Designing a minibinder against a plasmid mobilization protein

The target is a plasmid mobilization protein from the Pseudomonas putida group.

Target sequence: MIDKKKDRKDKRITVRLTHGELRVLEKKIAEAGYKTVGAFIRDFVVNLKPQVKVGGDVVLVARELMALSSLVSSSAGKSELIKKIKEIDRINVGGAL

Starting binder sequence: SSAMIRLFLEELAAAIKDGASPKSIHRVIRRTLRYLAYKILNSRGHNSKDKEIFKEIFRENGLDYDFDQ

Computed backbone of the complex, before any changes:
């Protein structure tokens, strides 16, 4: 006889969602064929690999690095190169911070 | 993350101020670009459009990277 007391679902969380978030969740549950929200979440947690959030303008930073590469190839002066690097840094941190 | 990219940018600025060769500067730029490609490939939440844009950037500039891993 397996001891079921060790595997009881006896912990609770509460999550507040906007109306839009709830609609998306309900759609995903229905599309995946789960009978309950709890079943979906438990299965999602078991199968989820943590993601590293990527900064917003990764593509733009890459394009600006290529622009920097072109400046280096065309023998641009040090001050122009440093100015470009500062511009890229501004994009990398979102321009505000 | 942006902190790692900032470290690469600081390395570039230092190399330029120290009079590093174009070859050395390009090497740091390429290392930074490969890091960004790694971030795209290992991030869930970037759409396939971002990946295709990176493939095009790398192709246009003669950079090798395996985007299909």
């Amino acid at each position: 006889m397996i001891d079921k007391k060790k595997d009881r679902k006896d912990k609770r969380i509460t999550v507040r969602l906007t109306h839009g978030e709830l609609r998306v969740l309900e759609k995903k549950i229905a599309e995946a064929g789960y009978k309950t929200v709890g079943a979906f979440i438990r299965d999602f947690v078991v199968n989820l690999k943590p993601q590293v959030k990527v900064g917003g303008d990764v593509v733009l930073v890459a394009r600006e690095l290529m622009a920097l590469s072109s400046l280096v190839s065309s023998s641009a002066g040090k001050s122009e190169l440093i100015k470009k690097i500062k511009e890229i840094d501004r994009i990398n941190v979102g321009g505000a911070l | 993350s942006s902190a790692m990219i900032r470290l690469f940018l600081e390395e570039l600025a230092a190399a330029i101020k120290d009079g590093a060769s174009p070859k050395s500067i390009h090497r740091v730029i390429r290392r930074t670009l490969r890091y960004l490609a790694y971030k795209i490939l290992n991030s869930r939440g970037h759409n396939s459009k971002d990946k295709e844009i990176f493939k095009e950037i790398f192709r246009e500039n003669g950079l090798d990277y395996d985007f299909d891993q």

Binding was never measured, and every structure and outcome described here is a computed prediction.

The first candidate makes the mutations R44K and N61D in the starting binder, which serves as the parent. Binder loop residue Arg44 rests against target Gln51, and Asn61, in the binder's third helix, against target Met66. With these mutations, the binder is predicted to bind the target less avidly. Lys44 finds no steady partner, and binder Ile53 loses target Val59. Asp61 still meets Met66, but a charge may sit poorly beside that nonpolar side chain.

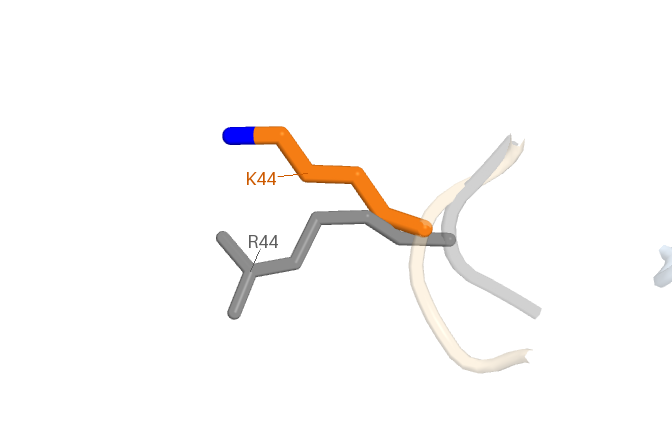
R44K is shown with the old binder laid onto the new pose, the old side chain gray and the new one orange, and no target residue (blue in the close-ups) near enough to draw. Here and below, any dashes link polar atoms that lie close in one sampled model; the text counts only contacts that most of the models share.

The next candidate combines R6Y and D50F. Arg6, in the binder's first helix, forms a salt bridge with target Asp89, while Asp50, in its third, lies against target Val59. This pair is predicted to match the parent. Tyr6 only grazes target Asp89 and Asn92, whereas Phe50 spreads over target Val54, Gly55, Gly56 and Val59. Glycines leave room for a ring, so the added packing may offset the lost salt bridge. The parent is retained.

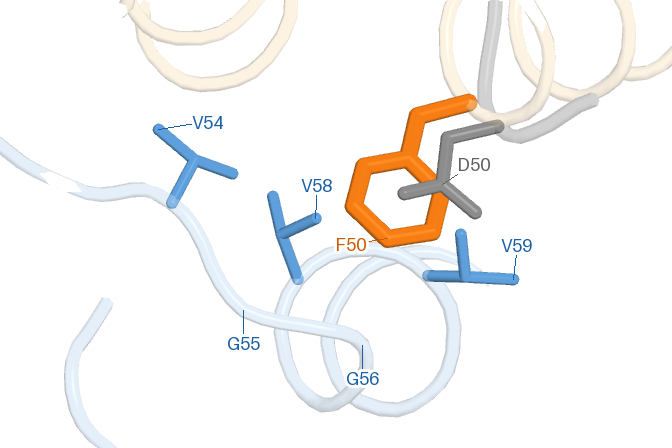
D50F is shown with target Val54, Gly55, Gly56, Val58 and Val59.

H26Q and I53E follow. His26, in the binder's second helix, hydrogen bonds to target Ser69 and Ser73 and touches Val72; binder Ile53 contacts target Val59. The variant's computed affinity stays about level with the parent's. Gln26 preserves the histidine's contacts and adds a hydrogen bond to the Ser69 backbone, and Glu53 still reaches Val59. An amide seems able to replace the ring as a partner for the serines, but neither mutation is kept.

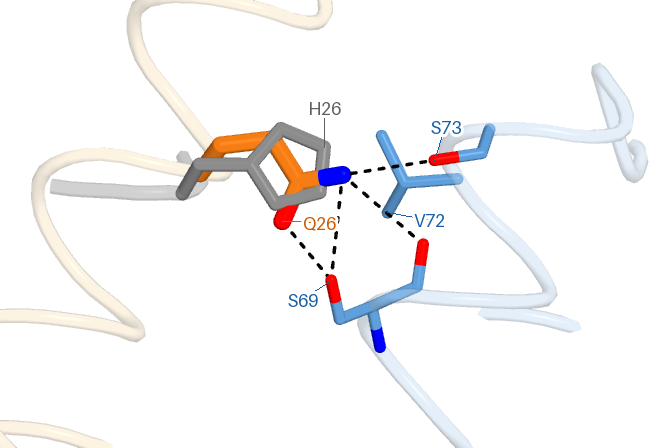
H26Q is shown with target Ser69, Val72 and Ser73.

I25R and I57K alter two binder isoleucines, Ile25 against target Val72 and Ile57 against target Met66. The binder's predicted hold on the target loosens sharply. Arg25 and Lys57 reach the same partners, but binder Asp50 and Ile53 both leave target Val59, and binder Arg44 leaves target Gln51. Placing charges against nonpolar surface probably costs hydration and unsettles the third helix, although the two effects cannot be separated.

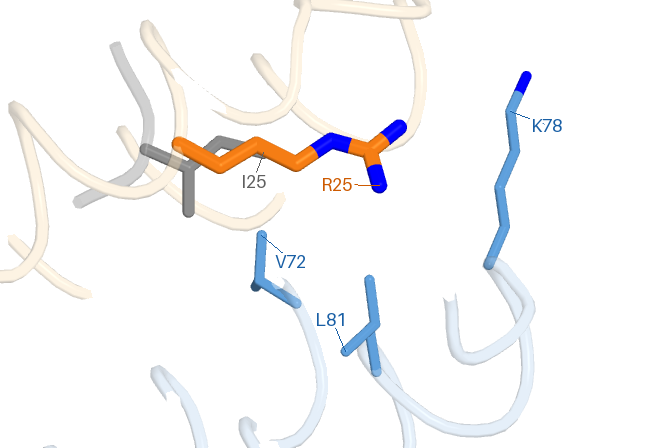
I25R is shown with target Val72, Lys78 and Leu81.

Another candidate pairs R6F with L12V. Binder Arg6 supplies the salt bridge to target Asp89, and binder Leu12 only brushes target Leu65, Leu68 and Ile85. With these changes, the model suggests that the binder may well bind less avidly. Phe6 lies against Asp89 and Val12 against Ile85, while binder Ser43 loses target Val54. A phenyl ring cannot replace the charge pairing, and Val12 may offer too little in compensation.

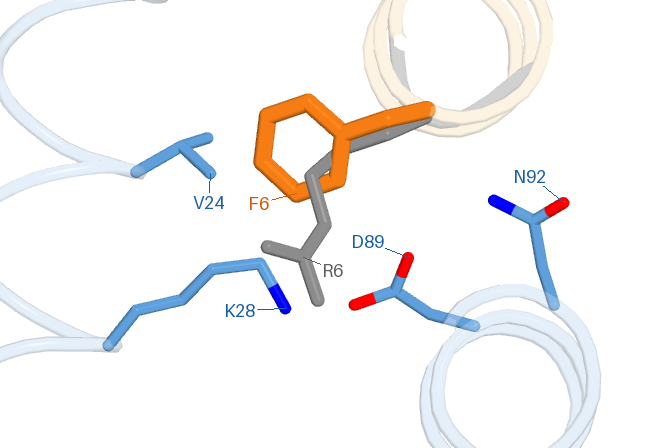
R6F is shown with target Val24, Lys28, Asp89 and Asn92, the old binder laid onto the new pose.

R6M removes the same salt bridge, this time alongside K17R, where binder Lys17 rests on target Ile82. The pair is expected to perform much like the parent, which stays in place. Met6 makes only glancing contact with target Asp89, Asn92 and Val93. Arg17 keeps Ile82 and adds a hydrogen bond, involving backbone, with target Lys78. Either the salt bridge is worth little or the new bond makes up for it.

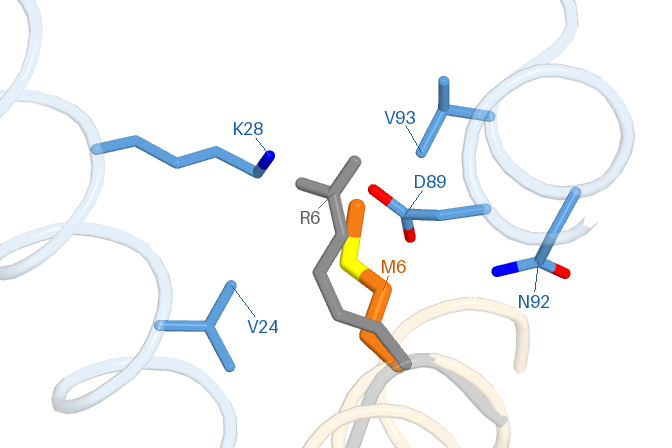
R6M is shown with target Val24, Lys28, Asp89, Asn92 and Val93, the old binder laid onto the new pose.

P22M and H46M change peripheral positions. Pro22, early in the binder's second helix, skims target Val72, and binder loop residue His46 has no steady partner. The variant's predicted affinity sinks below the parent's. Met22 lies against target Val72 and Ser73, and Met46 just reaches target Val54, but binder Phe54 loses target Val58. The contacts give no clear explanation; proline often helps to start a helix, and its loss may matter.

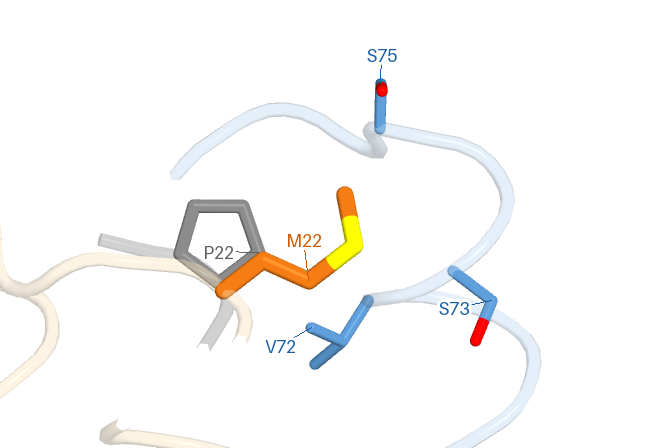
P22M is shown with target Val72, Ser73 and Ser75.

L12I and H26N are tested together. Binder Leu12 has only light contact with target Leu65, Leu68 and Ile85, while binder His26 bonds to target Ser69 and Ser73 and touches Val72. With these mutations, the modelled hold on the target tightens. Ile12 settles against Ile85, and Asn26 keeps its bonds to the serines while giving up the histidine's packing. Binder Ser43 and Arg44 lose their target contacts, which suggests that the loop is dispensable for binding. Isoleucine may provide the branching of the earlier valine with more bulk, and a compact amide may suit the serines, but neither can be credited alone. This candidate becomes the parent.

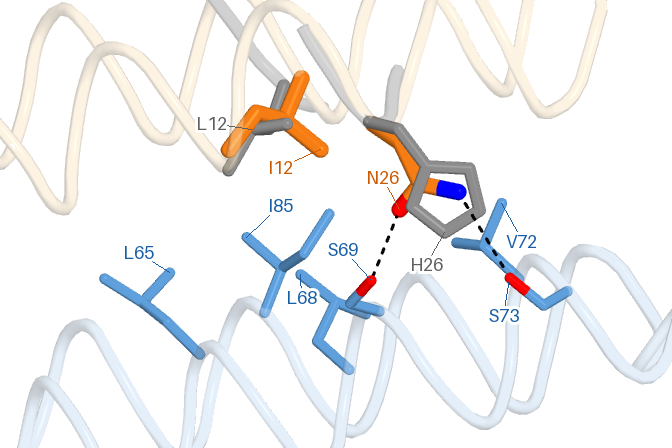
H26N and L12I are shown with target Leu65, Leu68, Ser69, Val72, Ser73 and Ile85.

I16R and L36M come next. Binder Ile16 nestles against target Lys78, Leu81 and Ile82, and binder Leu36 against target Val58, Val61 and Ala62. With this pair, the binder is predicted to bind far less avidly. The model cannot place it reliably on the target, so no new contacts can be described. Arginine is the likelier cause, since it would bring a positive charge into a largely nonpolar site beside Lys78, but Met36 may contribute.

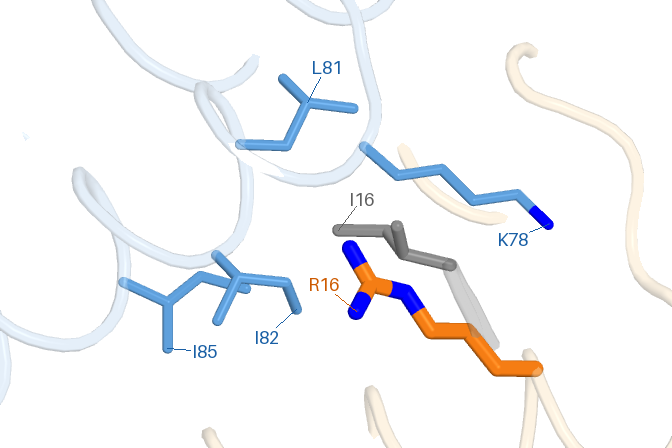
I16R is shown with target Lys78, Leu81, Ile82 and Ile85, the variant laid onto the parent's pose.

The following candidate carries S2K and I40V. Binder Ser2 makes a backbone hydrogen bond with target Asn92, and binder Ile40 contacts target Val58. These substitutions are predicted to leave the binder on a par with the parent. Lys2 keeps that bond and adds one to the backbone of target Val93, while the shorter Val40 hardly reaches Val58. A small gain may cancel a small loss, and the parent is unchanged.

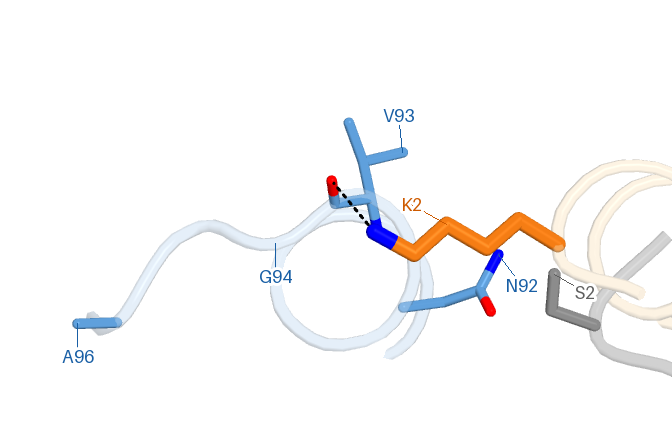
S2K is shown with target Asn92, Val93, Gly94 and Ala96.

D50Y is then combined with N61D. In this parent, binder Asp50 lies against target Gly55, and binder Asn61 against target Met66. The variant's computed affinity falls below the parent's. Tyr50 covers target Gly55 and Val59, and Asp61 remains on Met66. Because a ring at position 50 was tolerated earlier and both candidates containing N61D fare worse, suspicion falls on the charge at position 61, though it is never tested alone.

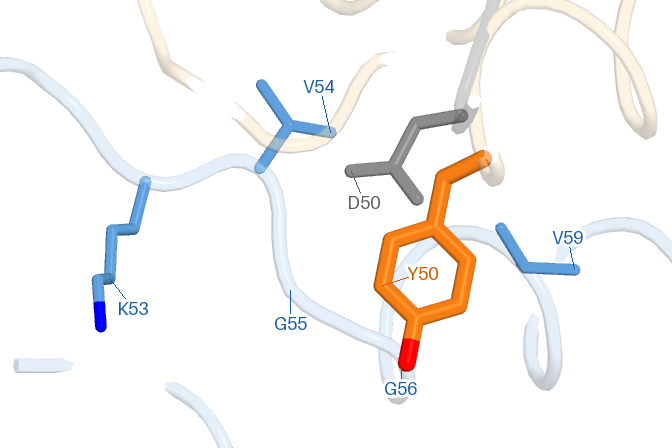
D50Y is shown with target Lys53, Val54, Gly55, Gly56 and Val59.

I16E and L33I alter binder Ile16, set against target Lys78, Leu81 and Ile82, and binder Leu33, set against target Ala62, Leu65 and Met66. The predicted hold loosens drastically. No dependable bound arrangement emerges. Glutamate might in principle pair with Lys78, yet the result resembles that with arginine, suggesting that position 16 needs nonpolar packing. Isoleucine, which branches closer to the backbone than leucine, may also fit badly at position 33.

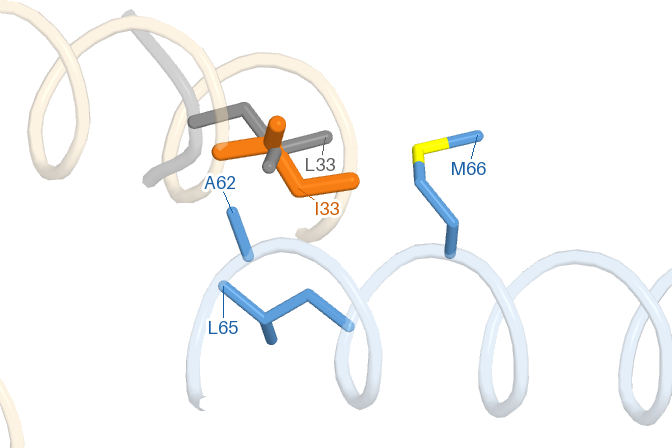
L33I is shown with target Ala62, Leu65 and Met66, the variant laid onto the parent's pose.

I5L and I16M both preserve nonpolar character. Binder Ile5 touches target Asn92, and Ile16 occupies the site formed by target Lys78, Leu81 and Ile82. With these mutations, the binder is expected to bind less avidly. Leu5 gains target Val61, but Met16 trades Lys78 and Ile82 for target Ile85, and binder Lys17 also loses Ile82. The flexible methionine seems to leave part of the site uncovered.

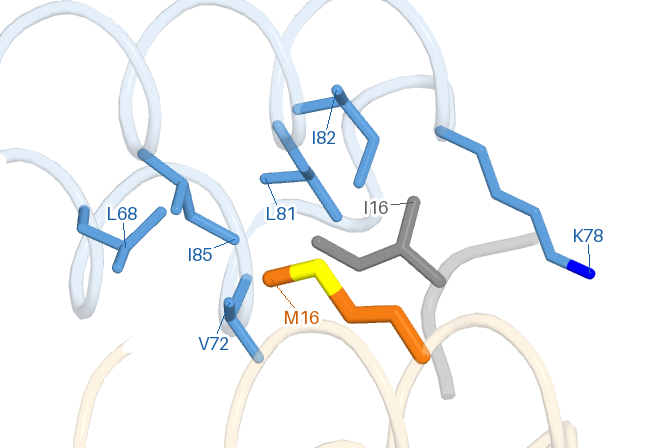
I16M is shown with target Leu68, Val72, Lys78, Leu81, Ile82 and Ile85.

I16M is also paired with I53V, replacing the binder isoleucine at that same site and the one against target Val59. This set is predicted to underperform the parent. Val53 retains Val59, while Met16 again shifts to target Leu81 and Ile85, and binder Lys17 again leaves target Ile82. The same rearrangement with a different accompanying mutation suggests that shape, as well as hydrophobicity, matters at position 16.

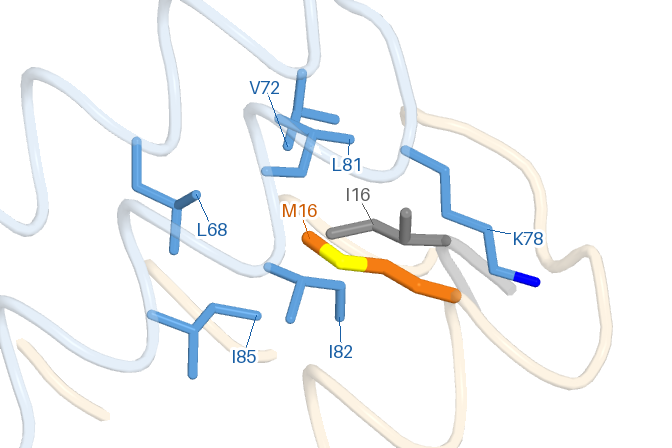
I16M, here from the candidate with I53V, is shown with target Leu68, Val72, Lys78, Leu81, Ile82 and Ile85.

I5T and R6S change neighbors in the binder's first helix, where Ile5 touches target Asn92 and Arg6 pairs with target Asp89. The variant's predicted affinity rises above the parent's. Thr5 stays against Asn92, and Ser6 hydrogen bonds to both Asp89 and Asn92. Small hydroxyl-bearing residues plausibly suit this polar patch, making close contact without having to immobilize a long arginine. Their separate contributions are unknown, and both pass into the new parent.

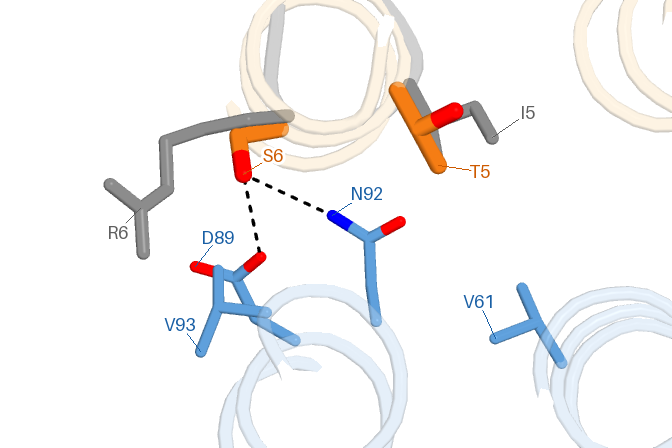
R6S and I5T are shown with target Val61, Asp89, Asn92 and Val93.

S6W and D50E are made in that parent. Binder Ser6 bonds to target Asp89 and Asn92, while binder Asp50 now bonds to the backbone of target Gly55 and lies against Gly55 and Val59. With these mutations, the computed hold loosens. Trp6 merely brushes the serine's partners, Glu50 keeps only Val59, and binder Ala13 loses target Ile85. A new bond from binder Lys39 to the backbone of target Leu97 apparently does not compensate. Both replacements may be too large to preserve the short-range hydrogen bonds.

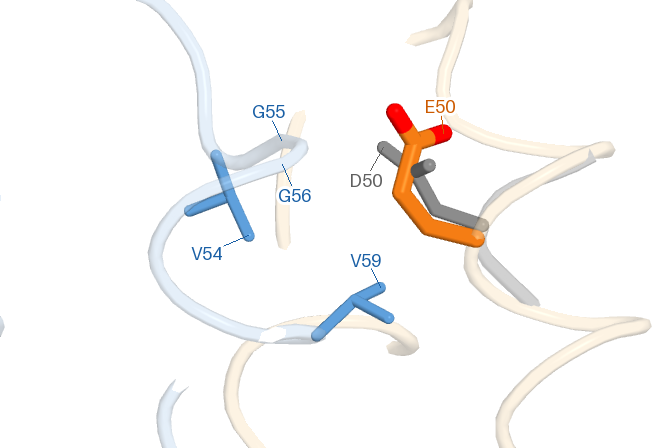
D50E is shown with target Val54, Gly55, Gly56 and Val59.

The best design therefore carries L12I, H26N, I5T and R6S. It is predicted to outperform the starting binder, and its interface is modelled with confidence.

Final binder sequence: SSAMTSLFLEEIAAAIKDGASPKSINRVIRRTLRYLAYKILNSRGHNSKDKEIFKEIFRENGLDYDFDQ

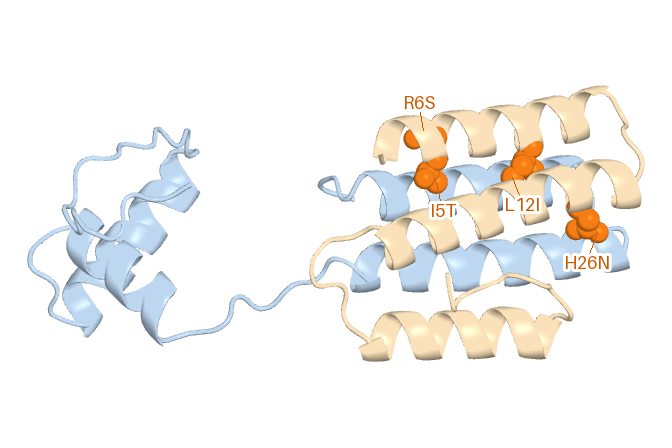
The final complex is shown with the target pale blue, the binder pale orange and the side chains that differ from the start as orange spheres.

The predictions favor a nonpolar core with compact polar residues at its edges. In the binder's first helix, Leu9, Ile12 and Ala13 gather around target Ile85, and Ile16 fills the site beside target Leu81 and Ile82. In the second, Ile25, Ile29, Thr32, Leu33, Leu36 and Ile40 follow the target surface from Val72 to Val58. In the third, Ile53 and Phe54 cover target Val59. Several of these positions were never varied, so their importance is inferred from contacts alone.

At the edges, the predictions favor small hydroxyl-bearing residues at binder positions 5 and 6, facing target Asp89 and Asn92, and an asparagine at position 26, facing target Ser69 and Ser73. Binder Asp50 suits the backbone of target Gly55, though phenylalanine also appears tolerated. With the caution that every mutation was tested in a pair, they argue against charges at binder positions 16, 25, 57 and 61, methionine at position 16, and aromatic rings at position 6. Added contacts alone do not ensure a better predicted binder; the favored changes match the size and polarity of the surface they meet.